Designing a minibinder against a CsbD-like domain-containing protein

The target is a CsbD-like domain-containing protein from unclassified Acidobacteriota.

Target sequence: MAHPNGLIPRRLLRGEITCRWHELTSSDVEECTSDRAKLIEVLQARYGYARRRAEKEVELFFLEFRDRLRLAA

Starting binder sequence: NPEIRRLKRQIRETEEQMESYRQQVKTLFGEIEALDAAGGGEEGERKIDALERQIMRLFSAITALKRRLDALEAALREAEARS

The two are predicted to dock like this:
Amino acid sequence: MAHPNGLIPRRLLRGEITCRWHELTSSDVEECTSDRAKLIEVLQARYGYARRRAEKEVELFFLEFRDRLRLAA
Amino acid sequence: NPEIRRLKRQIRETEEQMESYRQQVKTLFGEIEALDAAGGGEEGERKIDALERQIMRLFSAITALKRRLDALEAALREAEARS
């Protein structure tokens, strides 16, 4: 299985973010794939989440994404 | 015990299906790598995007099977405790 920053995991991460948060633009998603803090900021801006909620949503998303990659290995 | 034997069979079948899906994911990763190396422009990217969506569906299926496997294993533990 590729590393989190490899071509395939990065492309899969892009797809998962897009599927989960439809209001993000393509530019938003591209910035978020390399910067977890940017995803928190974008969720607050696009969805109006409070910072604490955005942080929790992002934490759970990456835990789930990691677990999906692990289960598929 | 027929219940225990049935649960063990269902666990094995679930594990086999998960492994089958893992092999499909591995195959799709190889196809994406080949397409990326070939450099096909927009058509190549569309094909890669489609393969990635297929991989995402397989991830969801594997996750669902893992939840089923956990439930079957819990049922087996309960059945073994009763026997």

Every structure and every effect on binding described here is computed rather than measured.

Round 1 takes the starting binder as the template, the best design so far, and makes the edit I32W. This isoleucine sits in the binder's first helix and rests against target I8. Predicted binding is sharply reduced, and the edit is dropped. The variant cannot be placed reliably on the target, perhaps because tryptophan's double ring is too large for the space beside I8.

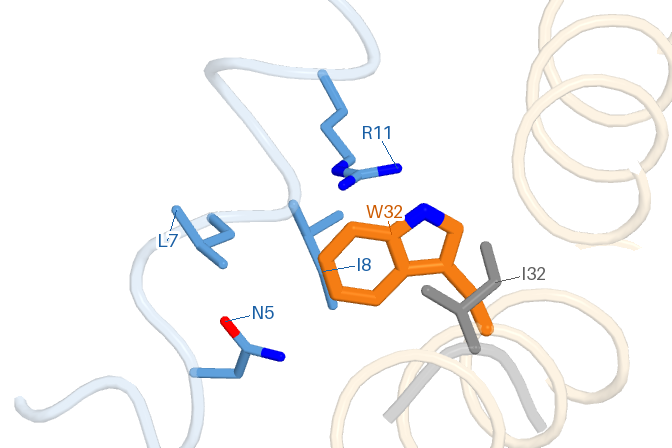
Binder edit I32W near target N5, L7, I8 and R11, with the old side chain in gray, the new one in orange and target residues in blue. Each close-up shows one of several predicted models, with close polar atoms joined by dashes; the text counts only contacts that most of the models share.

Round 2 tries E52W in the binder's second helix, where the glutamate lies against target R11 and L12 and forms a salt bridge with R11. The calculation strongly disfavors the edit. No dependable bound structure emerges, so the cause is uncertain, but a bulky ring may crowd those two target residues.

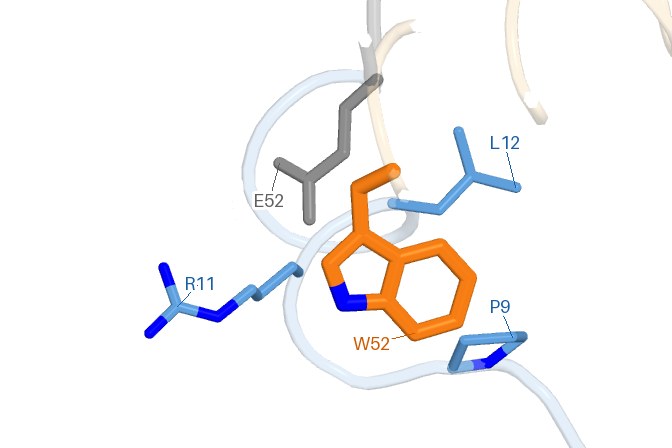
Binder edit E52W with target P9, R11 and L12.

In round 3, F29L replaces a first-helix phenylalanine that touches target I8 and L12. The result is a large predicted loss. Although leucine keeps the position hydrophobic, the model settles on no convincing complex, leaving no contacts to explain the loss.

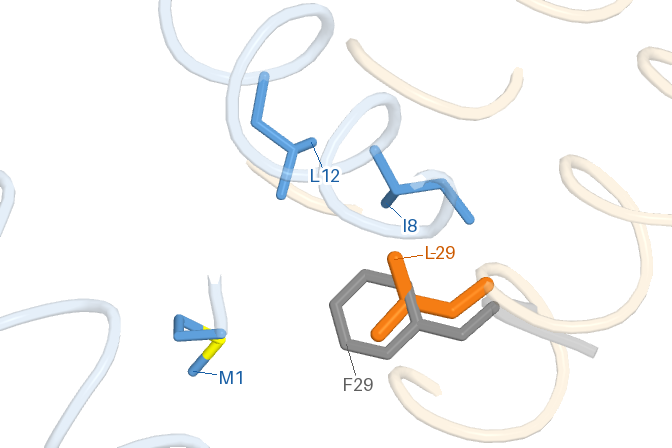
Binder edit F29L with target M1, I8 and L12.

Round 4 makes R22N, also in the first helix. The arginine hydrogen-bonds to the backbone of target L71 and leans on A72. This variant is far inferior by the score, and its placement is uncertain. Asparagine can donate hydrogen bonds too, but is probably too short to reach the same backbone.

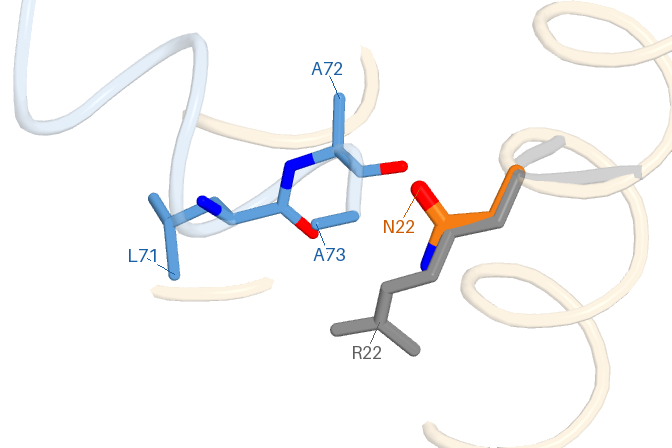
Binder edit R22N, overlaid on the template's pose, with target L71, A72 and A73.

Round 5 tests I48M at a second-helix isoleucine that contacts target R11. The modelled interface improves, and M48 enters the template. Methionine touches the same arginine, so the contacts alone do not explain the gain. Its flexible, unbranched chain may lie more comfortably along the hydrocarbon stem of R11.

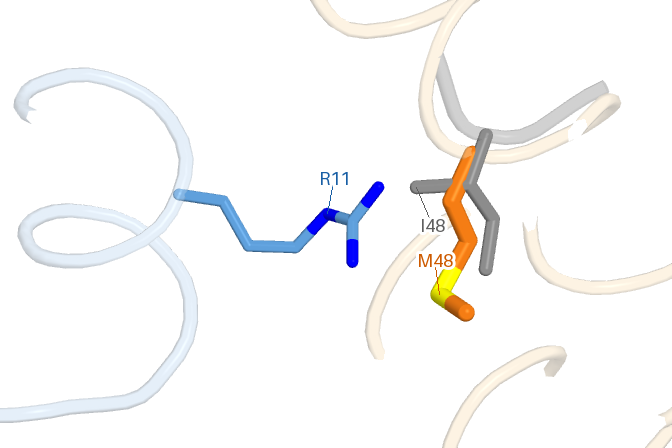
Binder edit I48M beside target R11.

Round 6 exchanges that methionine, which rests on target R11, for tryptophan: M48W. Predicted binding is reduced, so methionine stays. The tryptophan still meets R11. Aromatic rings can pair well with arginine, but only at a suitable angle, which this site may not allow.

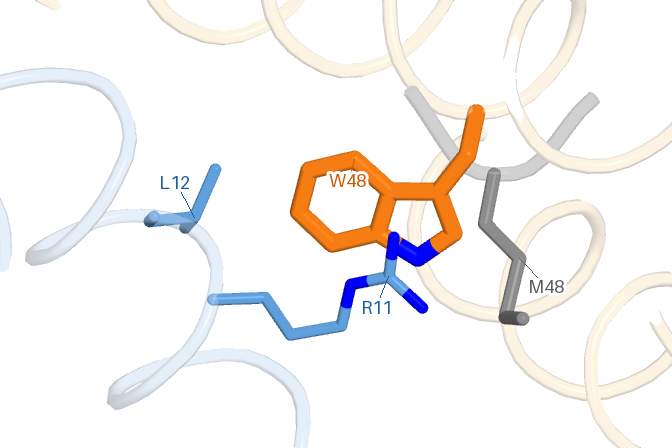
Binder edit M48W with target R11 and L12.

Round 7 tries M48Y, again replacing the methionine against target R11. The modelled interface deteriorates. Tyrosine keeps that contact, but binder D49 loses its salt bridge to R11 and binder M56 loses touch with target G15. A rigid ring here seems to disturb the fit of its neighbors.

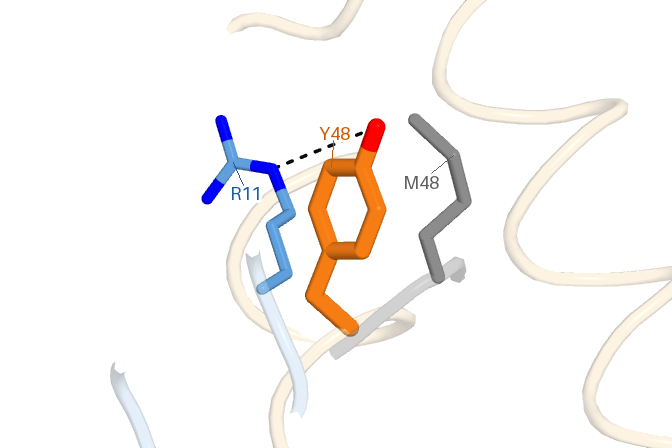
Binder edit M48Y beside target R11.

The edit in round 8 is R22V. In the current template, this arginine hydrogen-bonds to the backbone of target L71 and A73 and lies against A72. Predicted binding falls steeply, with no trustworthy bound arrangement. Valine's side chain cannot hydrogen-bond and, like asparagine's, is short, suggesting that the target's C-terminal end calls for a long donor.

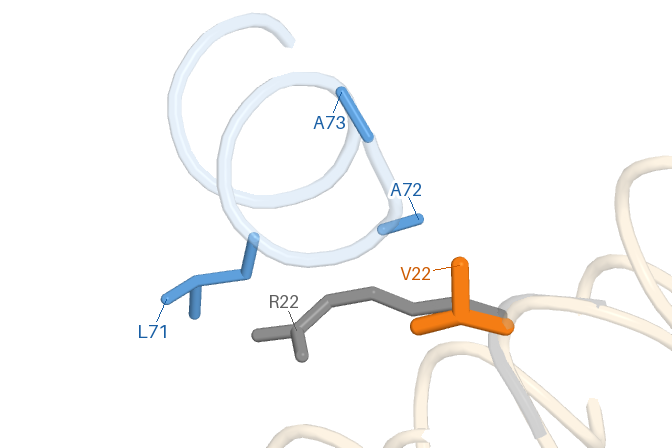
Binder edit R22V, overlaid on the template's pose, with target L71, A72 and A73.

Round 9 introduces F59R in the second helix, where the phenylalanine nestles among target L12, R68, L69 and A72. The edit is heavily disfavored by the calculation, which finds no reliable complex. Arginine would presumably bring a charge into a mostly nonpolar patch, next to the like charge of target R68.

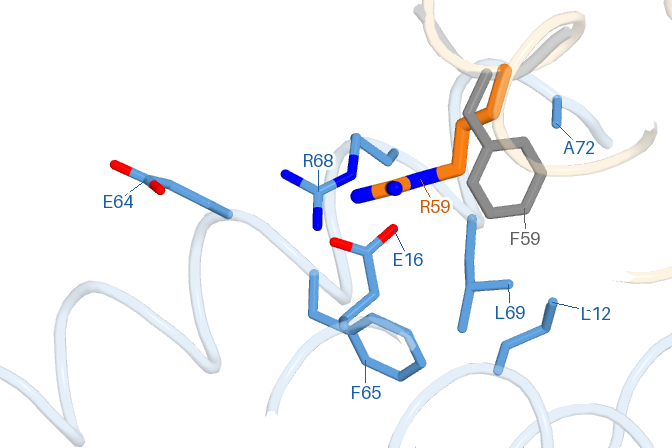
Binder edit F59R, overlaid on the template's pose, with target L12, E16, E64, F65, R68, L69 and A72.

Round 10 makes F29S, removing the ring that touches target I8 and L12. This brings a predicted gain, and S29 joins M48 in the template. Serine contacts only I8. A small side chain might let the helices settle together, but size cannot be the whole story, since leucine is also smaller than phenylalanine and fares much worse. The contacts leave that ordering unexplained.

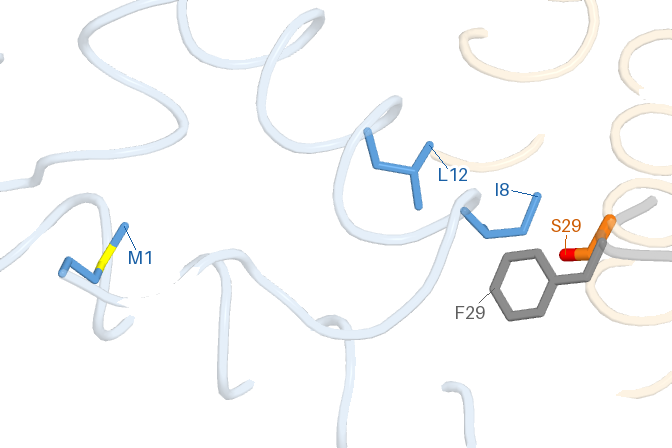
Binder edit F29S with target M1, I8 and L12.

In round 11, I32Y replaces the isoleucine next to target I8. The modelled interface deteriorates badly. Tyrosine touches target R11 instead, while binder S29 and E33 lose target I8 and binder D36 loses target L7. Taken with the tryptophan result, this suggests that a large ring here pushes the first helix off its patch.

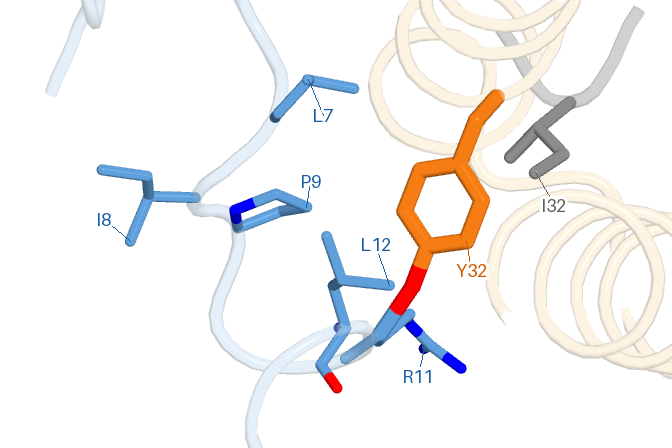
Binder edit I32Y with target L7, I8, P9, R11 and L12.

Round 12 tests E52T at the glutamate that contacts target L12 and R11 and pairs with the latter's charge. The variant is far superior by the score and becomes the template. Threonine touches both residues without the salt bridge. Elsewhere, binder I32 gains contact with target L7, and binder S60 loses a hydrogen bond to target R68. A compact side chain probably fits better here, and the charge may be dispensable because binder E45 and D49 already pair with R11.

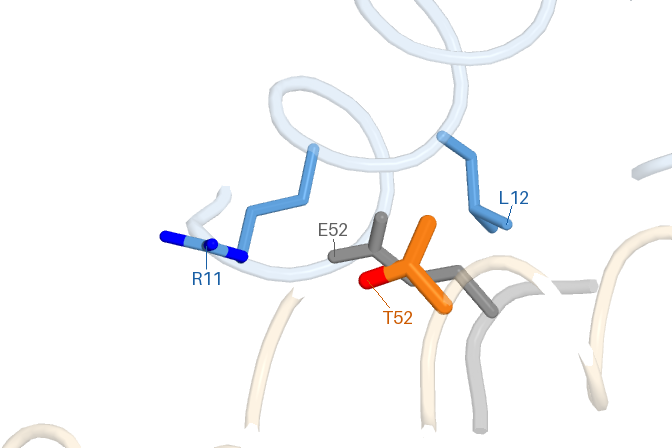
Binder edit E52T with target R11 and L12.

Round 13 makes M56Y in the second helix, where methionine lies across target G15 and E16. A large predicted loss follows. Tyrosine keeps only the E16 contact, and binder E33 parts from target I8. Glycine leaves a shallow hollow on a helix, which a pliable methionine may cover better than a stiff ring.

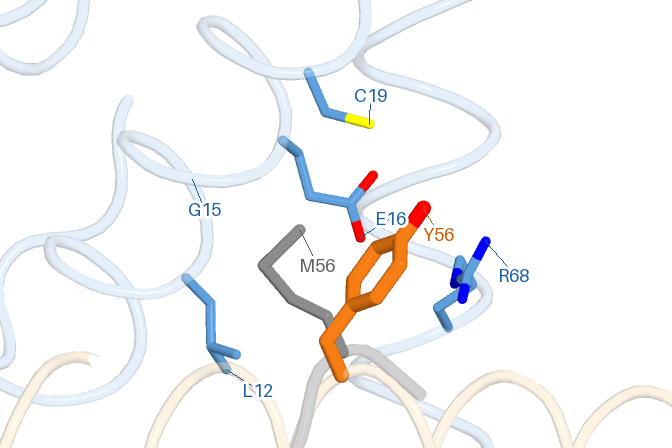
Binder edit M56Y with target L12, G15, E16, C19 and R68.

Round 14 tries I55R at a second-helix isoleucine that presses on target L12. Predicted binding is greatly reduced, and the model cannot position the binder with confidence. The likely cost is putting a long, charged side chain against a leucine that offers it no polar partner.

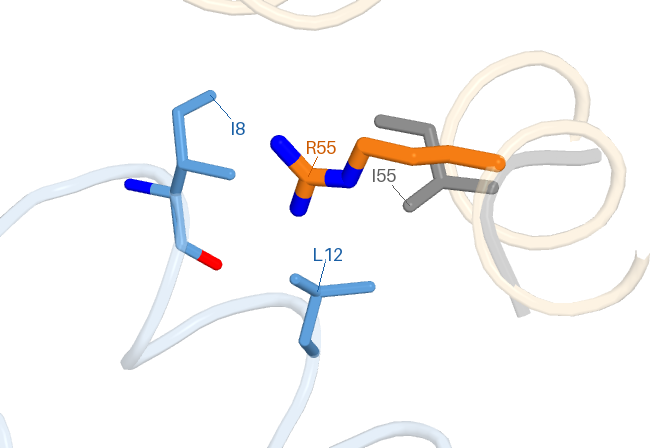
Binder edit I55R, overlaid on the template's pose, with target I8 and L12.

In round 15, I62L alters an isoleucine farther along the second helix, against target L71 and A72. Predicted binding is essentially unchanged, and the template keeps isoleucine. Leucine reaches the same two residues, so this spot appears to accept either branching pattern.

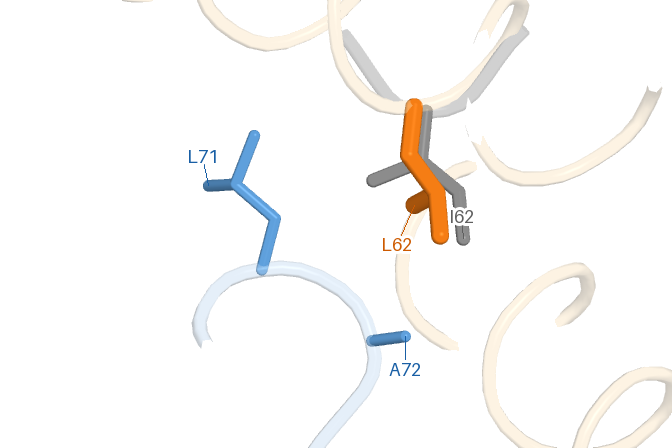
Binder edit I62L with target L71 and A72.

Round 16 makes T63M at the neighboring threonine, which only grazes target R68 and L71. The two designs are about level by the score, so threonine remains. Methionine makes fuller contact with R68, but added contact at what seems to be the rim of the interface may be worth little.

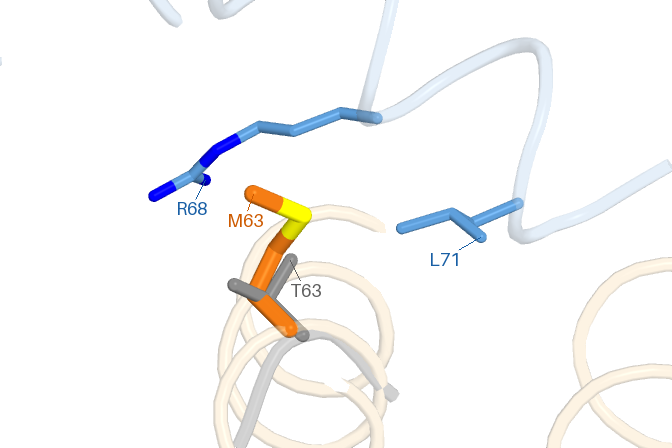
Binder edit T63M with target R68 and L71.

Round 17 tests T52Y, replacing the threonine against target R11 and L12. The calculation disfavors it by a wide margin. Tyrosine touches both and reaches target I8 as well, so touching more need not mean fitting better. As with tryptophan at this position, excess bulk is the probable cause.

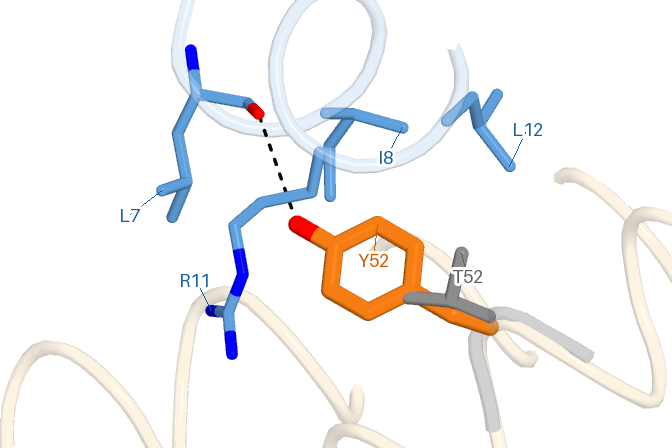
Binder edit T52Y with target L7, I8, R11 and L12.

Round 18 tries S29T at the serine beside target I8. The modelled interface holds about steady, and serine is retained. Threonine keeps the I8 contact, which suggests that its extra methyl group fits but adds little.

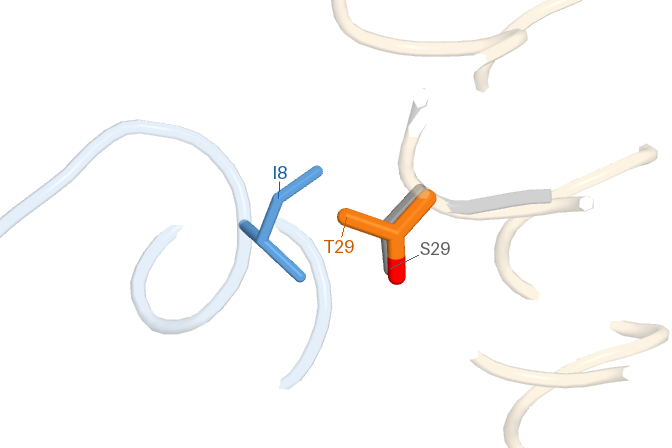
Binder edit S29T beside target I8.

The best design overall carries F29S, I48M and E52T. It is far superior to the starting binder by the score, and its interface is predicted with confidence.

Final binder sequence: NPEIRRLKRQIRETEEQMESYRQQVKTLSGEIEALDAAGGGEEGERKMDALTRQIMRLFSAITALKRRLDALEAALREAEARS

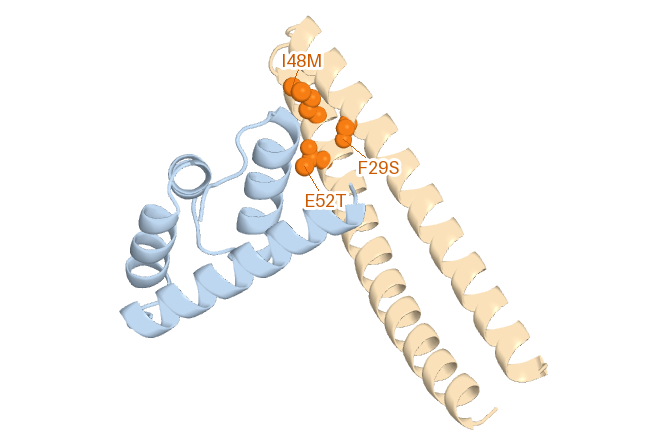
The whole final complex, with the target in pale blue, the binder in pale orange and the side chains that differ from the start as orange spheres.

The predictions favor a binder whose two helices cover the target's nonpolar residues with closely fitting side chains. Binder I32 serves target L7 and I8, binder I55 serves target L12, and binder F59 spans target L12, R68, L69 and A72. Flexible methionines are preferred at binder position 48, along target R11, and at 56, over target G15 and E16. Compact residues do best at two binder positions: threonine at 52, and serine or threonine at 29. Binder position 62 accepts isoleucine or leucine, and 63 accepts threonine or methionine.

Among polar contacts, the predictions favor keeping binder R22, which reaches the backbone at the target's C-terminus. Binder E45 and D49 form the modelled salt bridges to target R11, though no edit tests them directly. The binder edits to avoid, by the calculation, are tryptophan or tyrosine at 32, 48 and 52, tyrosine at 56, leucine at 29, arginine at the hydrophobic positions 55 and 59, and short side chains at 22.